# Binding the strand edges of Immunity protein 50

A phenylalanine flanked by two glycines stood out on the surface of the target, Immunity protein 50 from Streptomyces. Its ring lay at the end of one strand, across from another that alternated charged and hydrophobic side chains. The binder was an 82-residue minibinder.

Target sequence: MSWTSLLRNPEGITSVYQGNPPDLVGVQLHEVVLRTDGQTLTLRLDLARYPEQPPRKWAVQRFNTTQVEISFSGIKEIALEGFGTDIRADVSLTSENGVTLDVTSSEARIRAVADTVFISKLTAYANEV

Starting binder: DKEEIELKFKEDDKKDYKENYKFESDNFKLTINVEIKGGKHSVSLELKAKGGGKVEVRLRFKDNELTITIKTDSKDLKLKLQ

Backbone model:
Amino acid sequence: MSWTSLLRNPEGITSVYQGNPPDLVGVQLHEVVLRTDGQTLTLRLDLARYPEQPPRKWAVQRFNTTQVEISFSGIKEIALEGFGTDIRADVSLTSENGVTLDVTSSEARIRAVADTVFISKLTAYANEV
Amino acid sequence: DKEEIELKFKEDDKKDYKENYKFESDNFKLTINVEIKGGKHSVSLELKAKGGGKVEVRLRFKDNELTITIKTDSKDLKLKLQ
């Protein structure tokens, strides 16, 4: 079962990947944001695989990296540990009385429980390093 | 009109460390627990909204550094250390 099946809005990412989105193994985590507006948690991360047939707008700009902001609403619990700039992580989403988020890496761990999950931003860029 | 606080925590070989940060205003209460034990780092957060103001807590991971940024539309932000 793909993580995208838990999304309130799976169509954007499934369309970009022609029905075969990457899993959330080995993603690069850049940012975590908590907001009181809606009790939300947002993860900004780079997916481990760029689409084979990217949208035209991405292809003409020679992008090579897909970045998503995955947002969780109605946060009930959150715990974070870790440091570093190179947070390469495995992200697990499970459906157990809402959505349970578990981000695991050698340097960081994030756990959260929320009501719903959705993609709040889907973009691409050229990774210059 | 807006207030911003920034906390930075770098990985190093220092001893065990434990600190509790409490931020409070009319609009929110935020508790951050930072613990370093056996070289392993742990940060936990509890954020409770109060009233109608907006609070954003941003964690950014870069250069072996965790940056925690707290932005609020509250003017009376107070920090307590334990």

All structures and shifts in binding described here came from computation, and no experiment checked them.

In the starting model, the binder's fifth strand and the preceding loop paired with the target backbone from His30 to Thr36. Binder Glu56 formed a salt bridge with target Arg35, while binder Arg58 and Arg60 both reached target Glu31. The binder's Phe9, His41 and Leu66 gathered around the target's Phe83.

## The fifth strand and nearby loops

The first mutant, Arg58→Gly + Asn64→Leu, made the modelled interaction weaker. On the fifth strand, Arg58 had lain against target Val33 and bridged to Glu31, whereas glycine only grazed the target. In the following loop, leucine lost the backbone hydrogen bond that Asn64 had made to target Thr85. Either loss could have mattered, as could glycine's low preference for strands. The starting design was kept.

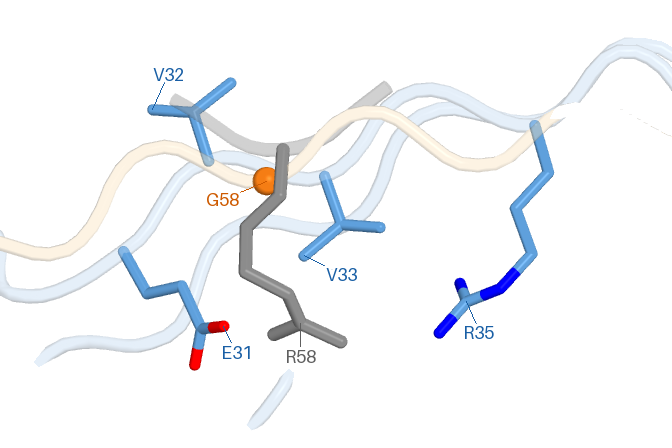
Arg58→Gly, with the old side chain in gray, the new residue in orange, and target Glu31, Val32, Val33 and Arg35 in blue. These views use one predicted model apiece and draw its polar contacts as dashes; the text goes by what most predictions agree on, which may be fewer bonds.

With Glu11→Lys + Asn64→Gly, the modelled interaction got stronger, and this became the best design so far. Binder Glu11 had sat in a loop near the like charge of target Glu107; lysine rested against target Thr85 instead. Gly64 gave up the hydrogen bond to that threonine. Charge relief or an easier turn might have helped, but this mutant established neither.

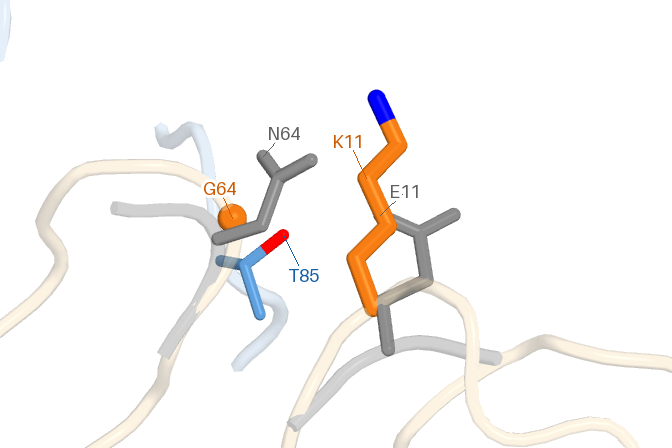
Glu11→Lys + Asn64→Gly near target Thr85, with the old binder laid onto the new pose.

Val57→Arg + Arg60→Gly left the modelled interaction far weaker and was discarded. Val57 had paired its backbone with target Leu34, and Arg60 had been close to target Arg44. The mutant could not be placed reliably on the target, so its contacts were unknown. A long charged side chain by a hydrophobic surface, together with a flexible glycine, plausibly disrupted the fifth strand.

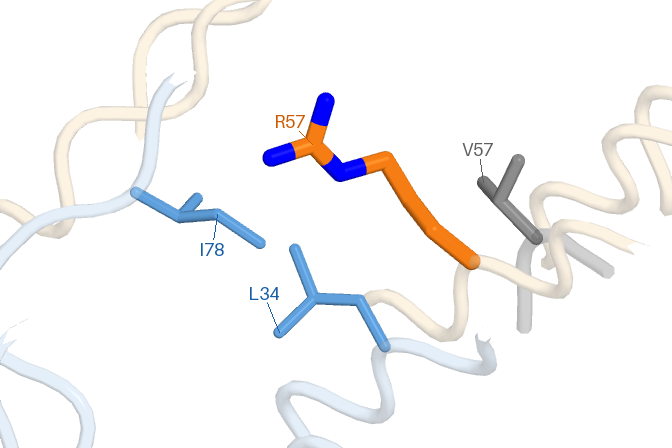
Val57→Arg with target Leu34 and Ile78.

The single mutation Leu59→Trp weakened the modelled interaction. In the middle of the fifth strand, tryptophan kept the backbone hydrogen bond to target Val32 and added packing against target Val32 and Leu80. Binder Phe61, however, lost its own contact with Val32. The large ring may have gained its place at a neighbor's expense, and leucine was retained.

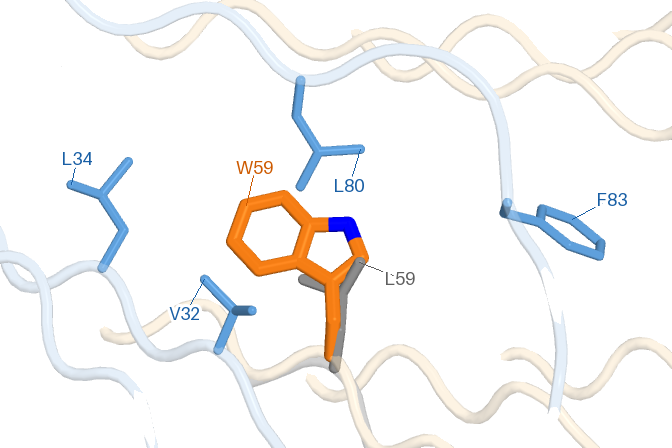
Leu59→Trp among target Val32, Leu34, Leu80 and Phe83.

After Leu59→Ala + Arg60→Glu, the modelled interaction was far weaker, and neither mutation was kept. Glutamate might have relieved the repulsion between binder Arg60 and target Arg44, but the acidic target Glu31 was also nearby. Alanine removed most of a hydrophobic side chain opposite target Val32. No dependable binding arrangement emerged, so contacts could not separate the two effects.

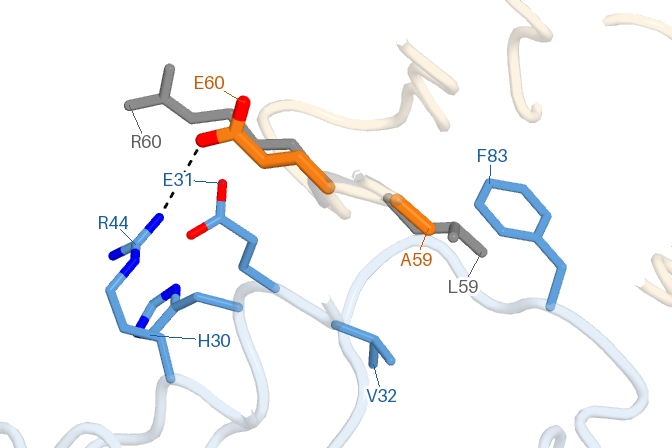
Leu59→Ala + Arg60→Glu with target His30, Glu31, Val32, Arg44 and Phe83.

Lys54→Leu left the modelled interaction about the same. In the loop before the fifth strand, both side chains leaned on target Asp37. Lysine had formed no salt bridge there, which suggested that its charge contributed little despite the acidic neighbor. The best design so far kept Lys54.

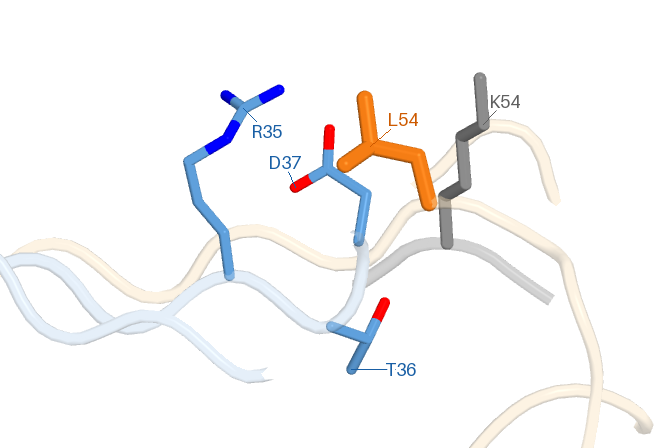
Lys54→Leu beside target Arg35, Thr36 and Asp37.

Ala49→Ser + Leu59→Ala produced a far weaker modelled interaction and was set aside. On the fourth strand, serine still touched target Thr36, and Ala59 preserved the backbone bond to target Val32. Binder Leu45 and Val57 even gained contacts with target Leu80 and Leu34, respectively. Both mutants containing Ala59 had thus fared badly, hinting that leucine's bulk mattered, although neither tested that mutation alone.

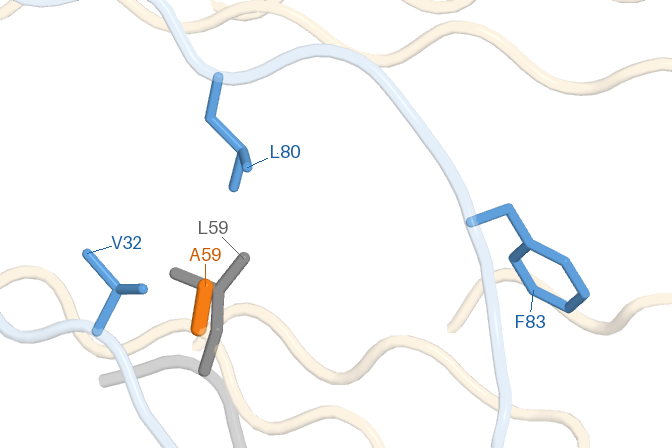
Leu59→Ala with target Val32, Leu80 and Phe83.

For Arg60→Gln + Lys62→Glu, the modelled interaction was essentially unchanged. Gln60 removed the like-charge pairing with target Arg44 and hydrogen-bonded to target Glu31. Farther along the strand, Lys62 had only brushed target Thr85, whereas glutamate made a hydrogen bond to target His30 and a salt bridge to Arg44. These bonds may merely have repaid the cost of taking polar groups out of water. The pair was not adopted.

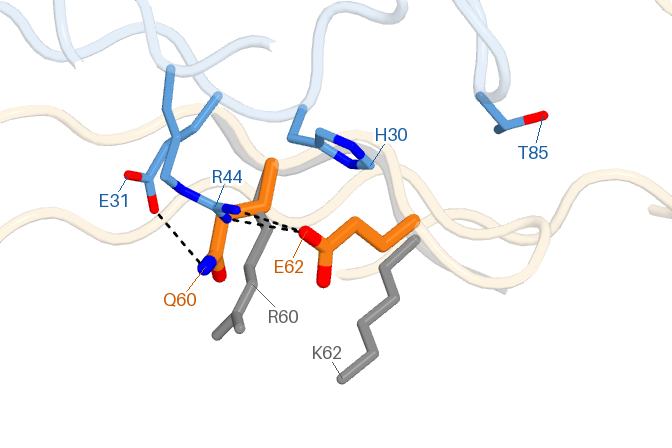
Arg60→Gln + Lys62→Glu with target His30, Glu31, Arg44 and Thr85.

Glu56→Ala + Leu59→Ile made the modelled interaction far weaker, and both were dropped. Alanine lost the salt bridge to target Arg35 and the packing against target Val33. Isoleucine held the backbone bond to target Val32 and touched target Phe83, while binder Leu45 reached target Leu80. The missing charge pair was a plausible cause, but isoleucine branches closer to the backbone than leucine and may also have fitted poorly.

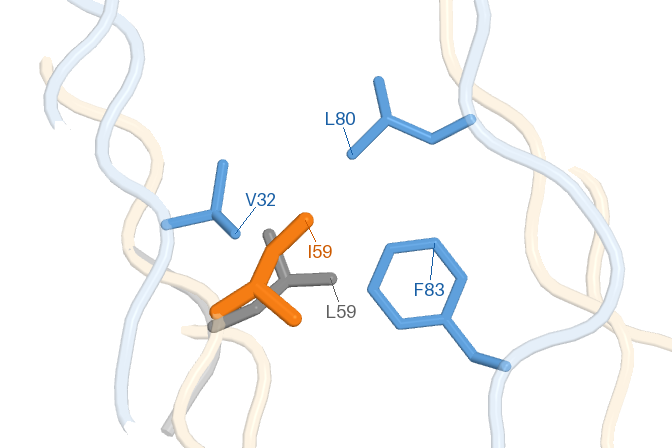
Leu59→Ile with target Val32, Leu80 and Phe83.

## The sixth strand

Thr72→Tyr strengthened the modelled interaction and joined the best design so far. Neither side chain made a lasting contact with the target from this sixth-strand position. Elsewhere, binder Phe28 settled against target Thr36 as binder Val55 stopped packing there, and binder Lys11 drew back from target Thr85. The tyrosine may have acted through the binder's own fold, since no direct contact explained the gain.

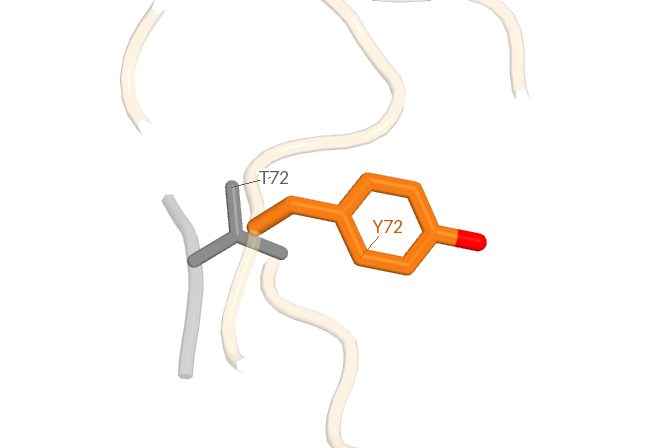
Thr72→Tyr, with no target residue near enough to be drawn.

With Leu66→Val + Tyr72→Thr, the modelled interaction became weaker, so Leu66 and Tyr72 stayed. Leucine had skimmed target Phe83, Gly84 and Thr85, whereas valine pressed against Thr85. The contact between binder Phe28 and target Thr36 disappeared. Undoing the favorable tyrosine could have accounted for the result, leaving the effect of valine uncertain.

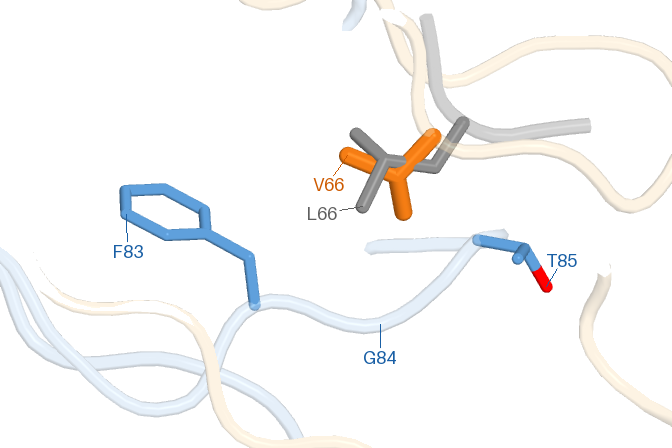
Leu66→Val beside target Phe83, Gly84 and Thr85.

## The fourth strand and the surface around target Phe83

Ser44→Lys + Leu79→Tyr made no appreciable difference to the modelled interaction and was not carried forward. On the fourth strand, lysine lay against target Glu81 as serine had, without forming a salt bridge. Binder position 79, on the seventh strand, had no persistent target contact with either side chain. Binder Gly52 gained a backbone hydrogen bond to target Thr36, while binder Lys54 left target Asp37.

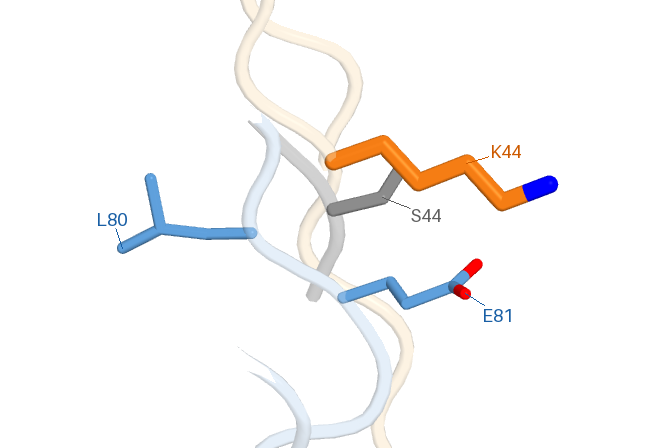
Ser44→Lys with target Leu80 and Glu81.

Under the reversion Lys11→Glu, the modelled interaction held steady. Glutamate sat against target Thr85, which lysine had been touching only lightly, and binder Leu45 picked up target Ile78. Either charge was therefore tolerated in this background, arguing against charge relief as a simple explanation for the earlier gain. Lys11 remained in place.

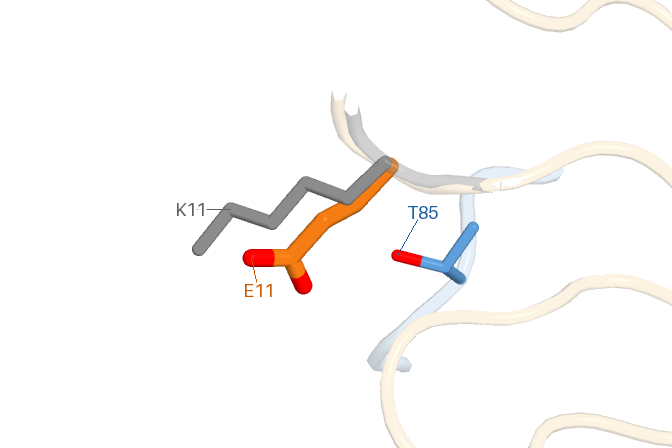
Lys11→Glu beside target Thr85.

Val43→Leu + Gly64→Asn left the modelled interaction much as it was, and neither was retained. On the fourth strand, leucine kept valine's contact with target Phe83 but lost the backbone hydrogen bond to target Gly82. Asn64, like glycine, scarcely reached target Thr85. A larger hydrophobic residue at binder position 43 offered no evident advantage, though the two mutations could have offset each other.

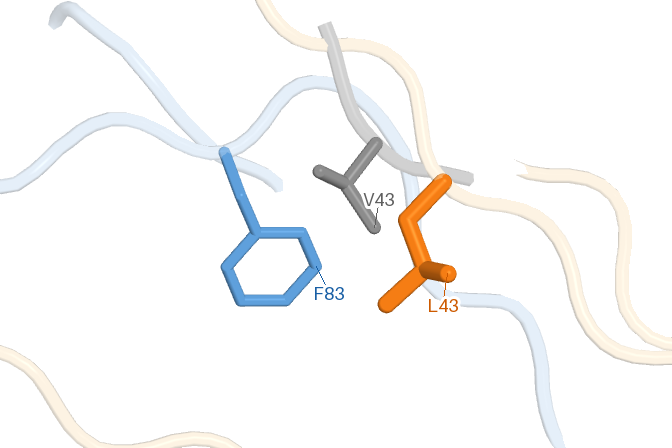
Val43→Leu beside target Phe83.

Val43→Asn + Gly53→Ala gave a stronger modelled interaction and became the best design so far. Asparagine preserved both the backbone pairing with target Gly82 and the packing against target Phe83, and its amide added a hydrogen bond to the Phe83 backbone. In its loop, Ala53 kept glycine's backbone bond to target Thr36. Binder Lys11, His41 and Leu59 gained contacts with target Thr85, Gly84 and Val32, respectively, while binder Arg60 lost a salt bridge to target Glu31. The new hydrogen bond, impossible for a valine or leucine side chain, was an attractive explanation, but alanine might also have steadied the loop.

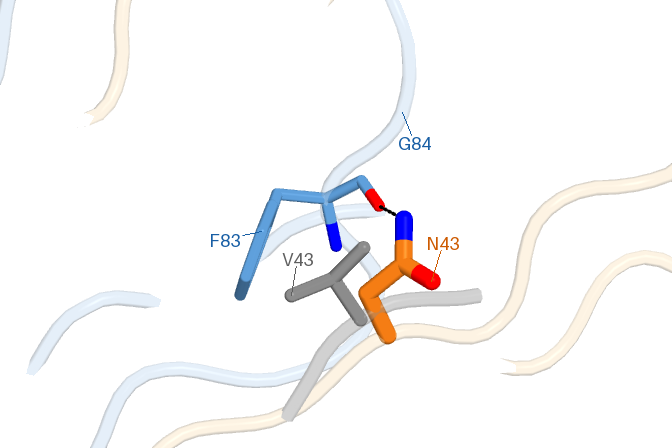
Val43→Asn with target Phe83 and Gly84.

Following Ser44→Lys + Leu66→Val, the modelled interaction got weaker, and the mutant was not kept. Lysine made only glancing contact with target Glu81, where serine had packed. Leu66 had by now covered target Phe83, Gly84 and Thr85, but the shorter valine reached only Phe83. Binder His41 and Leu45 lost packing, Leu59 shifted from target Val32 to Leu80, and binder Asn43 gained a hydrogen bond to the target Gly82 backbone. Since Lys44 had appeared in a neutral pair, valine was the likelier cause, though it was never tested alone against the best design so far.

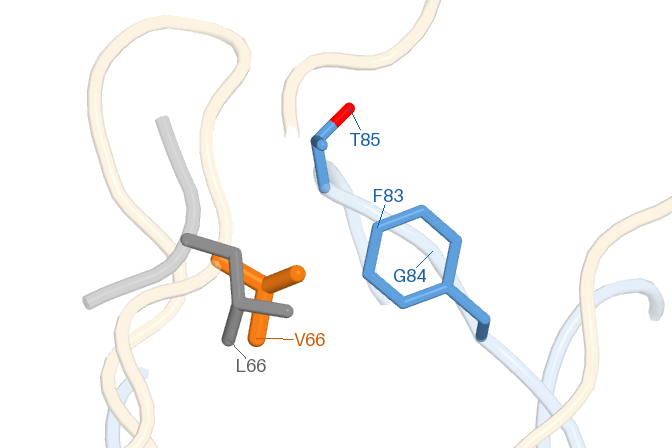
Leu66→Val with target Phe83, Gly84 and Thr85.

## The whole interface

The best design overall carried Glu11→Lys + Val43→Asn + Gly53→Ala + Asn64→Gly + Thr72→Tyr. Its modelled interaction was far stronger than that of the starting binder, and its interface was predicted with confidence.

Final binder: DKEEIELKFKKDDKKDYKENYKFESDNFKLTINVEIKGGKHSNSLELKAKGGAKVEVRLRFKDGELTITIKYDSKDLKLKLQ

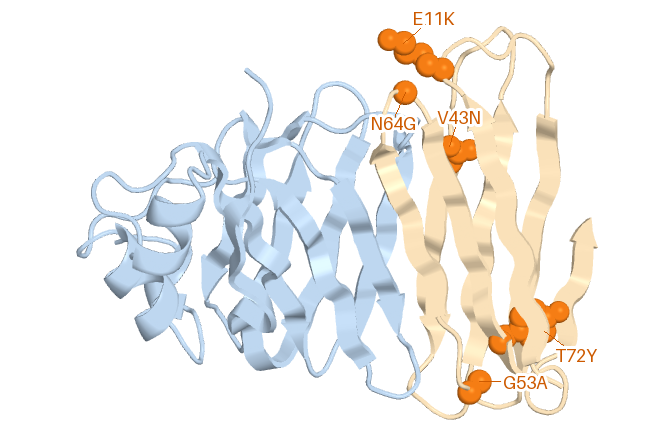
The final complex, with the target in pale blue, the binder in pale orange and the side chains that differ from the start as orange spheres.

The predictions favored a binder that paired with both target strands. Binder positions 55, 57, 59 and 61 bonded to the backbone of target Thr36, Leu34, Val32 and His30, while positions 43, 45 and 47 met target Gly82, Leu80 and Ile78. Around target Phe83, the preferred design placed Leu59, Phe61 and Leu66, with Asn43 reaching the backbone. It also kept Glu56 and Arg58 opposite target Arg35 and Glu31, and benefited from Tyr72 away from the interface.

The predictions disfavored tryptophan at binder position 59, as well as combinations that put alanine or isoleucine there, shortened Leu66, removed Glu56, or brought glycine into the fifth strand, with or without arginine at position 57. Charge changes at binder positions 11 and 54, and extra polar bonds from 60 and 62, brought no predicted gain. In these models, the target was best matched by continuous backbone pairing, supported by hydrophobic side chains of fitting size and shape.